# Side-chain replacements in a minibinder against NapD

The binder covers a sheet face of the chaperone NapD from Pseudomonadota. Valine, isoleucine, leucine and glycine give this surface a nonpolar patch, bordered by polar and charged residues and by a loop near the end of the chain.

Target sequence: MNYSGVLVSAFPGRYDEMLRELDTIEGVEVHQQDPDHNRCIIVIEAPDVTAEVDLFKAVSTLSGVADAALVVHNFEDDAVVCSSNT

The binder has 74 residues and meets this surface mainly with its helix and first strand.

Starting sequence: PPPNTLVFIYEDEGIKLIALIDLENGVVRGRFFRRYPGTDEWYELPETYEAKVSSDKKIIKAVLDAVYIVLKMN

Backbone model:
């Protein structure tokens, strides 16, 4: 199983719509909500990388979703050092 | 030493917030820093995060909880 963390932002006034859309996607779990900023954090669970990409694309294309940004993917593989060590 | 550290960067109005999130000995730890525009200096914030993790799913969730702390600092 592969796991991804994604920060998802809704269009203004469409946060509740986004949450309902997210709930229809198998393998997507809403983990934390930040409704004051029209965003939430989700976990994508998938058997392989192709399935993860398909789920990420499905989330990104939901009508209520303005933006989806990958935060972490398999923590060890996504360990990032700040460029220039800022 | 293996790179078990994730760096999450959030920026608002030129102010950068960074979470250094690492995994060691089954524990996810987060340390948080702020940098104002026009300087290279980072100031460590008093907030810290720590969670025991026993599975890959719990690791991802703990990392996301540390990220959530940065998001709520606004």
């Amino acid at each position: 199983m592969n796991y991804s963390g994604v920060l998802v932002s809704a269009f203004p006034g469409r946060y509740d719509e986004m949450l309902r859309e997210l709930d229809t996607i198998e393998g997507v779990e809403v983990h934390q909500q930040d409704p004051d900023h029209n965003r939430c954090i989700i976990v994508i669970e998938a058997p392989d990388v192709t399935a993860e990409v398909d789920l990420f694309k499905a989330v990104s294309t939901l009508s209520g979703v303005a933006d989806a940004a990958l935060v972490v993917h398999n923590f060890e593989d996504d360990a990032v050092v700040c460029s220039s060590n800022t | 030493p293996p790179p078990n550290t994730l760096v999450f960067i959030y920026e608002d109005e030129g102010i950068k917030l960074i979470a250094l999130i690492d995994l060691e000995n089954g524990v996810v730890r987060g340390r948080f820093f702020r940098r104002y525009p026009g300087t290279d200096e980072w100031y460590e914030l008093p907030e810290t995060y720590e969670a025991k993790v026993s599975s890959d799913k719990k690791i991802i969730k703990a990392v996301l909880d540390a990220v959530y702390i940065v998001l709520k600092m606004n």

All structures here are predictions, and changes in binding are a computational model's assessment of them, not measurements. Each variant is made from the incumbent, the best design so far, and compared with it. Replacements always refer to the binder.

## P3N

With P3N, the design is about as good a predicted binder as before. The proline, in the binder's opening loop, has no steady contact with the target, and asparagine only grazes target D78. This peripheral position seems to offer little, and the starting design remains the incumbent.

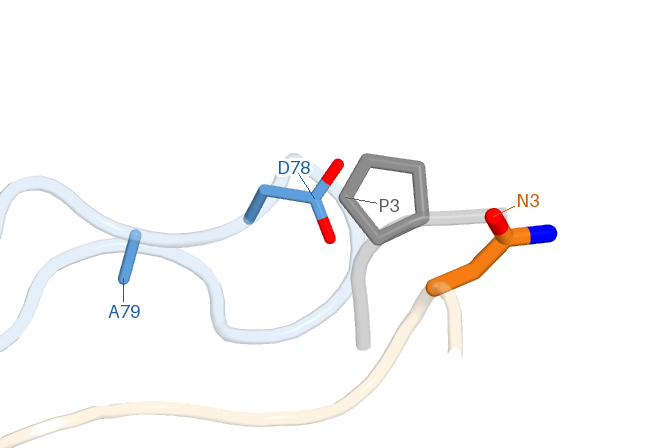
P3N beside target D78 and A79, with the old side chain gray, the new one orange and target residues blue. Each close-up shows one of several predicted models, with close polar atoms joined by dashes; the text counts only contacts that most of the models share.

## L64F

L64F makes a far poorer predicted binder. The helix residue L64 nestles among target G5, H31, I41, V71 and V72. With phenylalanine, the binder cannot be placed reliably. Glycine's lack of a side chain probably leaves a hollow that fits leucine but cannot take a larger, rigid ring, however hydrophobic.

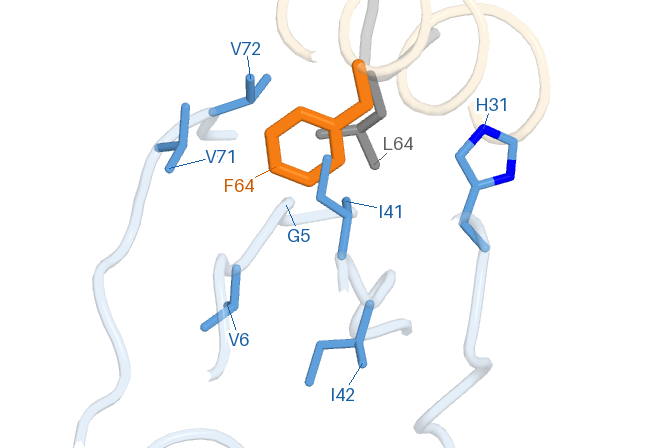
L64F among target G5, H31, I41, V71 and V72.

## I9N + I59S + L64E

The variant I9N + I59S + L64E is a far poorer predicted binder, with no dependable pose. In the incumbent, strand residue I9 brushes target C82 and helix residue I59 rests against target F75. All the replacements exchange nonpolar side chains for polar ones. Burying a charge in the place of binder L64 is plausibly the heaviest cost, though it is not isolated.

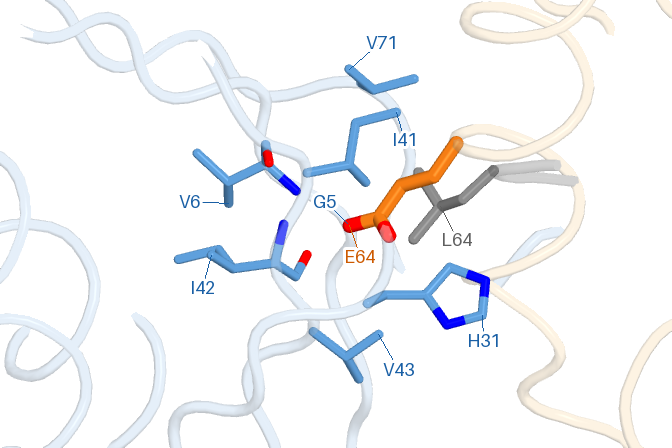
L64E, with the variant laid onto the incumbent's pose, near target G5, H31, I41 and V71.

## L6W + K57N + L64S

Combining L6W + K57N + L64S gives a far poorer predicted binder. Its placement is uncertain, so only the old contacts guide interpretation. Binder L6 lies against target V72 and F75, where tryptophan may be too bulky. Binder K57 leans on target Y3 and forms a salt bridge with target E29, which neutral asparagine cannot reproduce. Serine at 64 would offer little to the nonpolar patch.

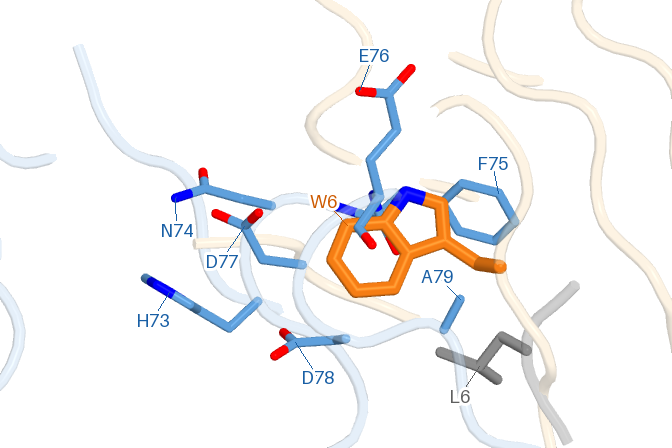
L6W, superimposed on the incumbent's pose, beside target N74, F75, E76 and A79.

## N74D

N74D is neither a better nor a poorer predicted binder. The binder's last residue, previously without a steady partner, gains a salt bridge to target R39. An ion pair at a chain end may barely repay the water and mobility it gives up. The replacement is not kept.

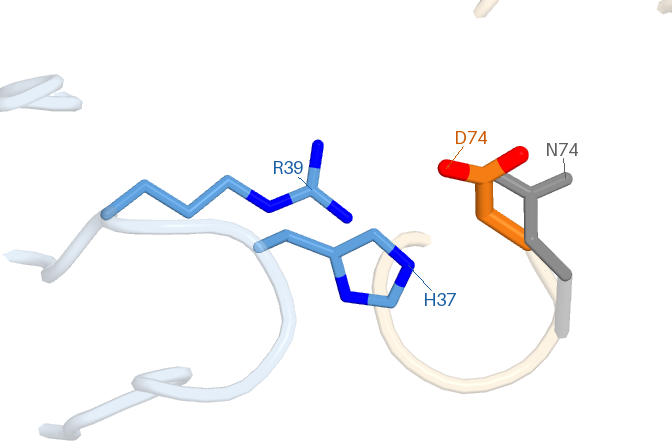
N74D with target H37 and R39.

## L23M + D65M + K72D

A poorer predicted binder results from L23M + D65M + K72D. Binder loop position 23 loses its contact with target F75. On the helix, M65 only skims target H31 and Q32, to which aspartate made hydrogen bonds, and reversing the charge at 72 removes the salt bridge to target D34. Binder Y68 and L71 also lose hydrogen bonds. The polar border probably matters, although these losses cannot be weighed separately.

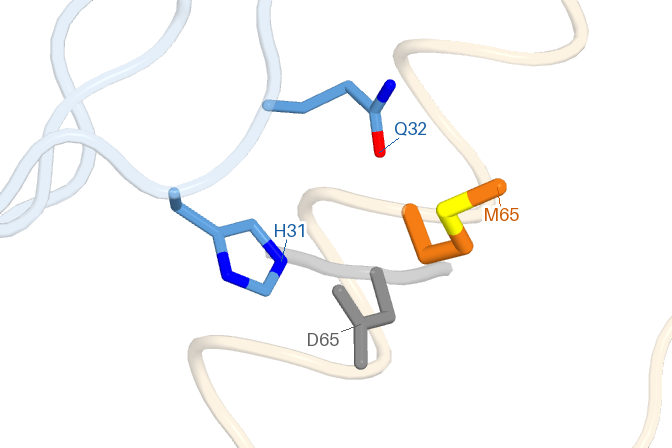
D65M beside target H31 and Q32.

## F8V + L23I + L71V

F8V + L23I + L71V yields a far poorer predicted binder that has no reliable placement. In the incumbent, F8 meets target V71, L23 meets target F75, and L71 sits against target L7, R39 and I41. The new side chains remain nonpolar but branch closer to the backbone, and the valines are shorter. Reach and shape therefore seem to matter beyond hydrophobicity.

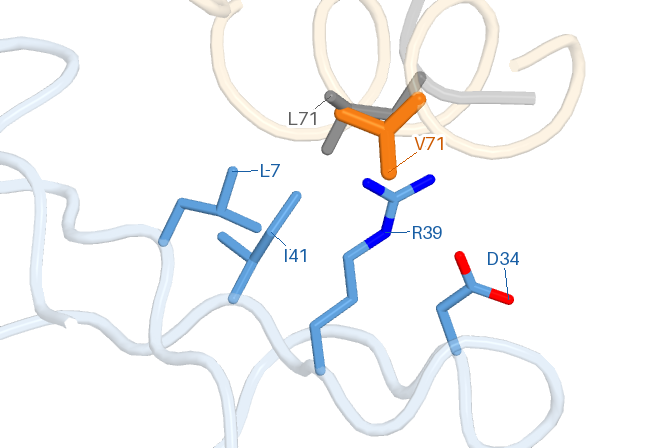
L71V with target L7, D34, R39 and I41.

## P3V + R35Y + V67W

With P3V + R35Y + V67W, the design becomes a poorer predicted binder. Binder positions 3 and 35 have no steady target contact before or after. Tryptophan at 67 keeps valine's contact with target V71 and reaches target I41, but the pose shifts: binder F8 gains target V72, while L6 loses it and L23 leaves target F75. The large ring may displace the binder.

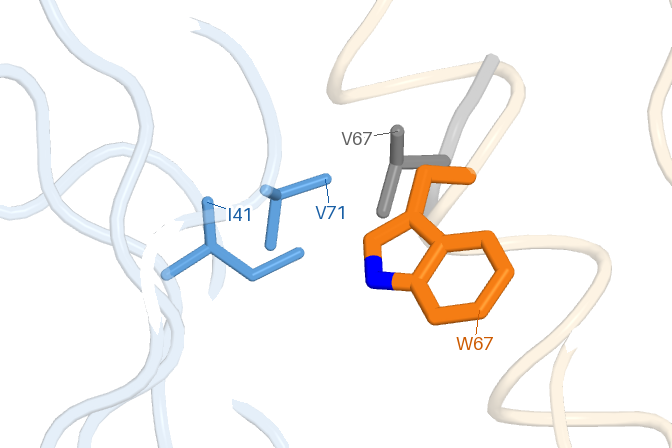
V67W against target I41 and V71.

## V63I

V63I produces a far better predicted binder and becomes the incumbent. Valine at this helix position touches target V72 and F75, whereas isoleucine keeps only V72. The gains appear around it: binder F8 takes over from L6 at target V72, Y10 reaches target V71, and I60 meets target F75. A single added carbon apparently lets helix and strand settle more snugly around the target's adjacent valines.

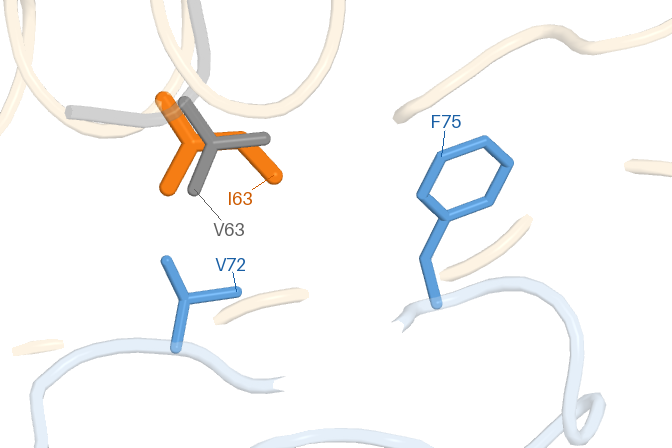
V63I with target V72 and F75.

## I15V + E47R + I63V

I15V + E47R + I63V is a far poorer predicted binder than the new incumbent. Binder positions 15 and 47 stay out of steady contact. V63 regains target F75, but the F8, Y10 and I60 contacts that came with isoleucine disappear, and binder Y10 instead hydrogen-bonds to target R39. Given the effect of V63I alone, its reversal is the likely cause.

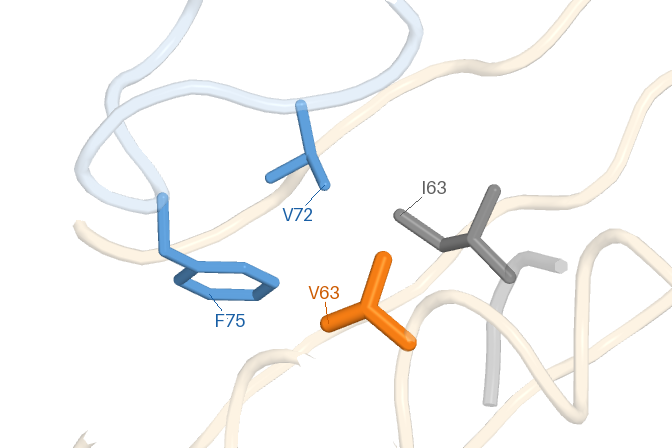
I63V with target V72 and F75.

## L6F + V7Q + V67Y

L6F + V7Q + V67Y leaves a comparable predicted binder and is not retained. Binder F6 adds target E76 and A79 to leucine's contact with F75, and Q7 newly grazes A79. Binder Y67 spans target I41 as well as V71, while Y10 loses V71. Larger rings fit in this combination, but their gains may only offset that loss.

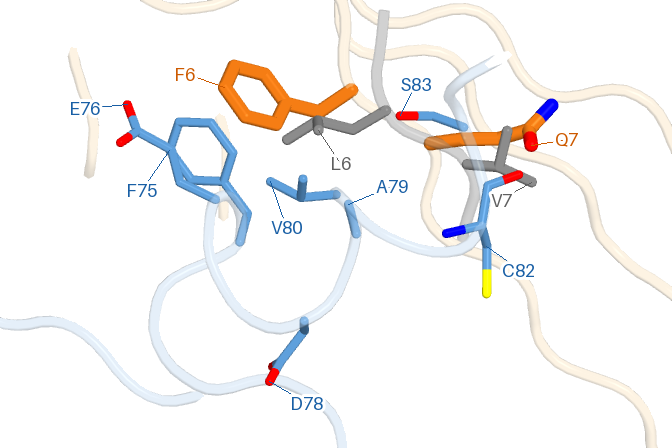
L6F and V7Q near target F75, E76, A79 and V80.

## L23K + V67E + Y68V

The replacements L23K + V67E + Y68V make a far poorer predicted binder, whose pose is unresolved. Charges now occupy positions that faced nonpolar target F75 and V71. Binder Y68 had lain across target Q32, Q33 and I41 and hydrogen-bonded to the Q33 backbone, and valine has neither its reach nor its hydroxyl. Any of these mismatches could contribute.

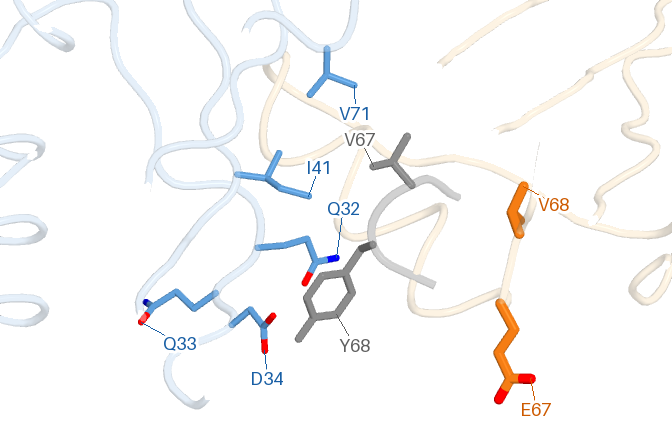
Y68V and V67E, overlaid on the incumbent's pose, with target Q32, Q33, I41 and V71.

## D12S

D12S alone gives a far poorer predicted binder. The aspartate, in the first strand, has no steady target contact, and serine merely brushes target S84. Elsewhere, binder F8 yields target V72 to L6, Y10 trades target V71 for a hydrogen bond to R39, and I60 leaves target F75. The packing gained with V63I is undone, though the local contacts do not explain why.

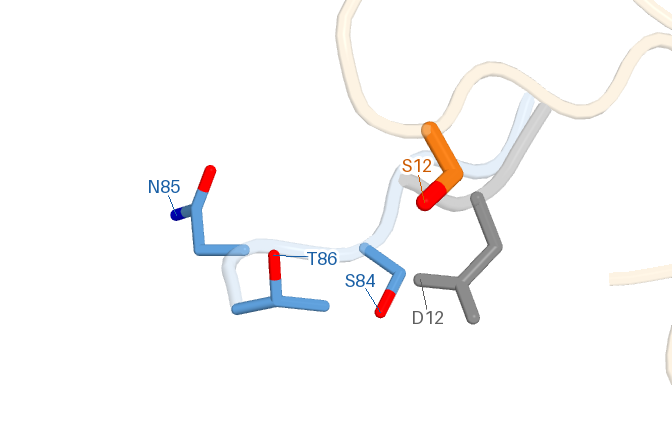
D12S near target S84, N85 and T86.

## I9E + D12S + D40N

I9E + D12S + D40N is a better predicted binder, and all three replacements join V63I in the incumbent. Binder E9 skims target C82 as isoleucine did, while S12 and loop residue N40 have no steady partner. Binder I60 gains target N74, and L6, I59 and I60 all release target F75. These contacts do not explain the gain. Since D12S alone is unfavorable, its companions evidently offset or alter its effect.

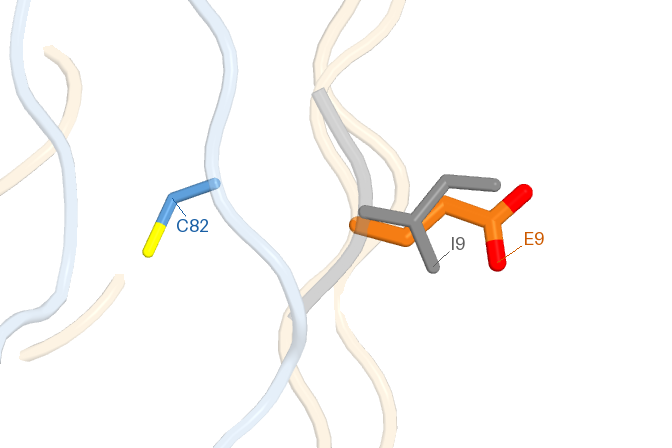
I9E beside target C82.

## E11D + D56Q + Y68N

Introducing E11D + D56Q + Y68N gives a poorer predicted binder. Shortening binder residue 11 ends a faint contact with target S84 and N85, while Q56 stays against target Y3. Binder N68 still meets target Q32 and I41 but loses tyrosine's packing and backbone hydrogen bond at target Q33. That loss is the most plausible cause, though it is not tested alone.

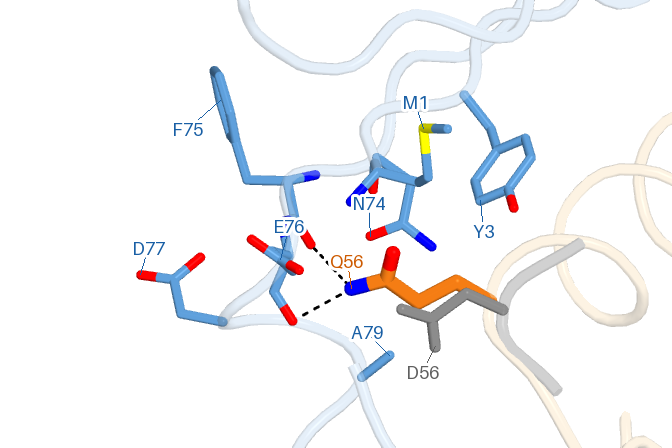
D56Q with target Y3, N74, F75 and E76.

## K61L

As a predicted binder, K61L is about level with the incumbent, which stays. Leucine keeps lysine's packing against target H31 but gives up the backbone hydrogen bond there and the salt bridge to target E29. Binder K57 also loses E29 and D56 leaves target Y3, while the L71 backbone gains a hydrogen bond to target R39. Ion pairing with E29 appears dispensable in this setting.

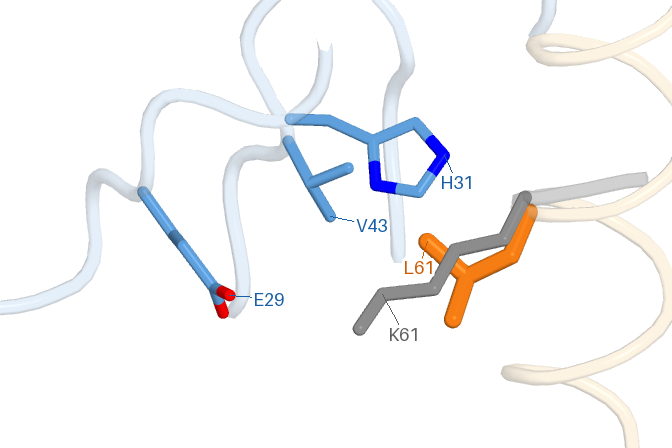
K61L with target E29, H31 and V43.

## L6Y + I60H + K61N

A far poorer predicted binder comes from L6Y + I60H + K61N. Binder I60 lies against target Y3, V72, H73 and N74; histidine keeps Y3 but turns toward target S4, V43 and the G5 backbone. Binder Y6 retains little of leucine's contact with target A79 and V80, and N61 loses the salt bridge to target E29. Binder F8 and Y10 again leave target V72 and V71, respectively. A polar ring at 60 may disturb this whole nonpolar cluster.

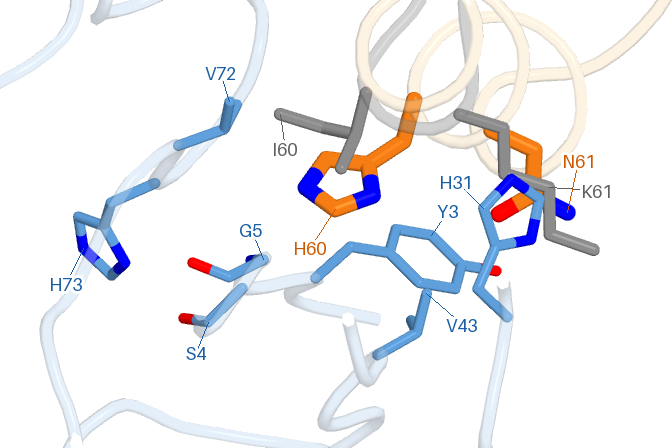
I60H and K61N among target Y3, S4, G5, H31, V43 and V72.

## Y10H + K57Y + K61S

Y10H + K57Y + K61S makes a poorer predicted binder. Binder Y10 rests on target V71 and N85, whereas histidine only grazes V71 and C82. Binder Y57 contacts target Y3, E29 and V43, with a hydrogen bond replacing the salt bridge. Binder S61 keeps just the backbone hydrogen bond to target H31. Renewed contacts with target F75 do not compensate. Because K61L tolerates losing the salt bridges, reduced packing at 10 and 61 is the likelier explanation.

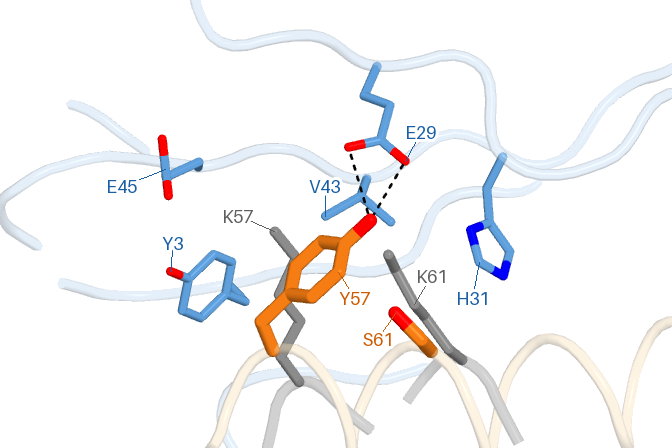
K57Y and K61S with target Y3, E29, H31 and V43.

## F8Y + E11D + L64A

With F8Y + E11D + L64A, the design is a poorer predicted binder. Binder Y8 keeps target V72, adds C82, and exchanges packing against V71 for a hydrogen bond to its backbone. Binder D11 remains marginal. Alanine at 64 scarcely reaches target H31 and I41 and loses leucine's other partners, probably leaving a gap. The incumbent stands.

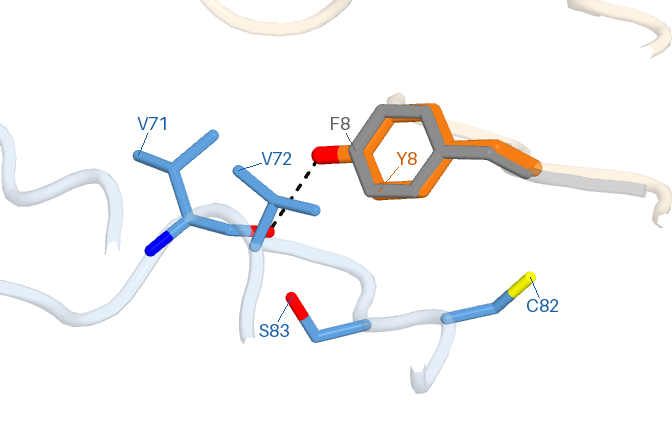
F8Y beside target V71, V72 and C82.

## The final design: I9E + D12S + D40N + V63I

The best design overall carries I9E + D12S + D40N + V63I. It is a far better predicted binder than the start, and its interface is modelled with confidence.

Final sequence: PPPNTLVFEYESEGIKLIALIDLENGVVRGRFFRRYPGTNEWYELPETYEAKVSSDKKIIKAILDAVYIVLKMN

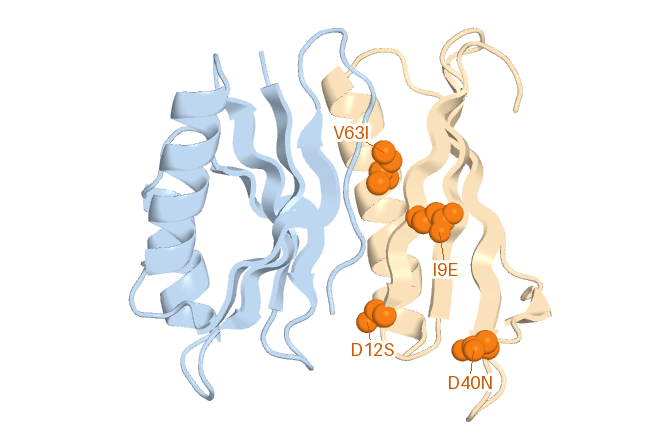
The final complex, with the target pale blue, the binder pale orange and side chains that differ from the start as orange spheres.

## What NapD wants from a binder

The predictions favor closely fitted nonpolar side chains over target G5, I41, V71 and V72. On the binder's helix, that means isoleucine at 63, the clearest single gain, and leucine at 64, where every variant with a larger, smaller or polar residue fares worse. Combined replacements also point, less directly, to I60 and L71. On the binder's strand, the favored arrangement holds the rings of F8 and Y10 against the target's valines.

At the border, the predictions favor binder Y68 beside target Q33, D65 beside target H31 and Q32, and K72 opposite target D34, although none is tested alone. Binder position 61 accepts lysine or leucine, both long enough to lie against target H31. Position 67 is served by valine and tolerates tyrosine in one combination.

The changes to avoid are charges over the nonpolar patch, shortened side chains that cover it, and bulk that shifts the pose. An extra terminal salt bridge or more contact with the target's F75 loop brings no evident predicted benefit. Even a position without steady contact, such as binder residue 12, can matter, so its replacement is best judged together with the others that accompany it.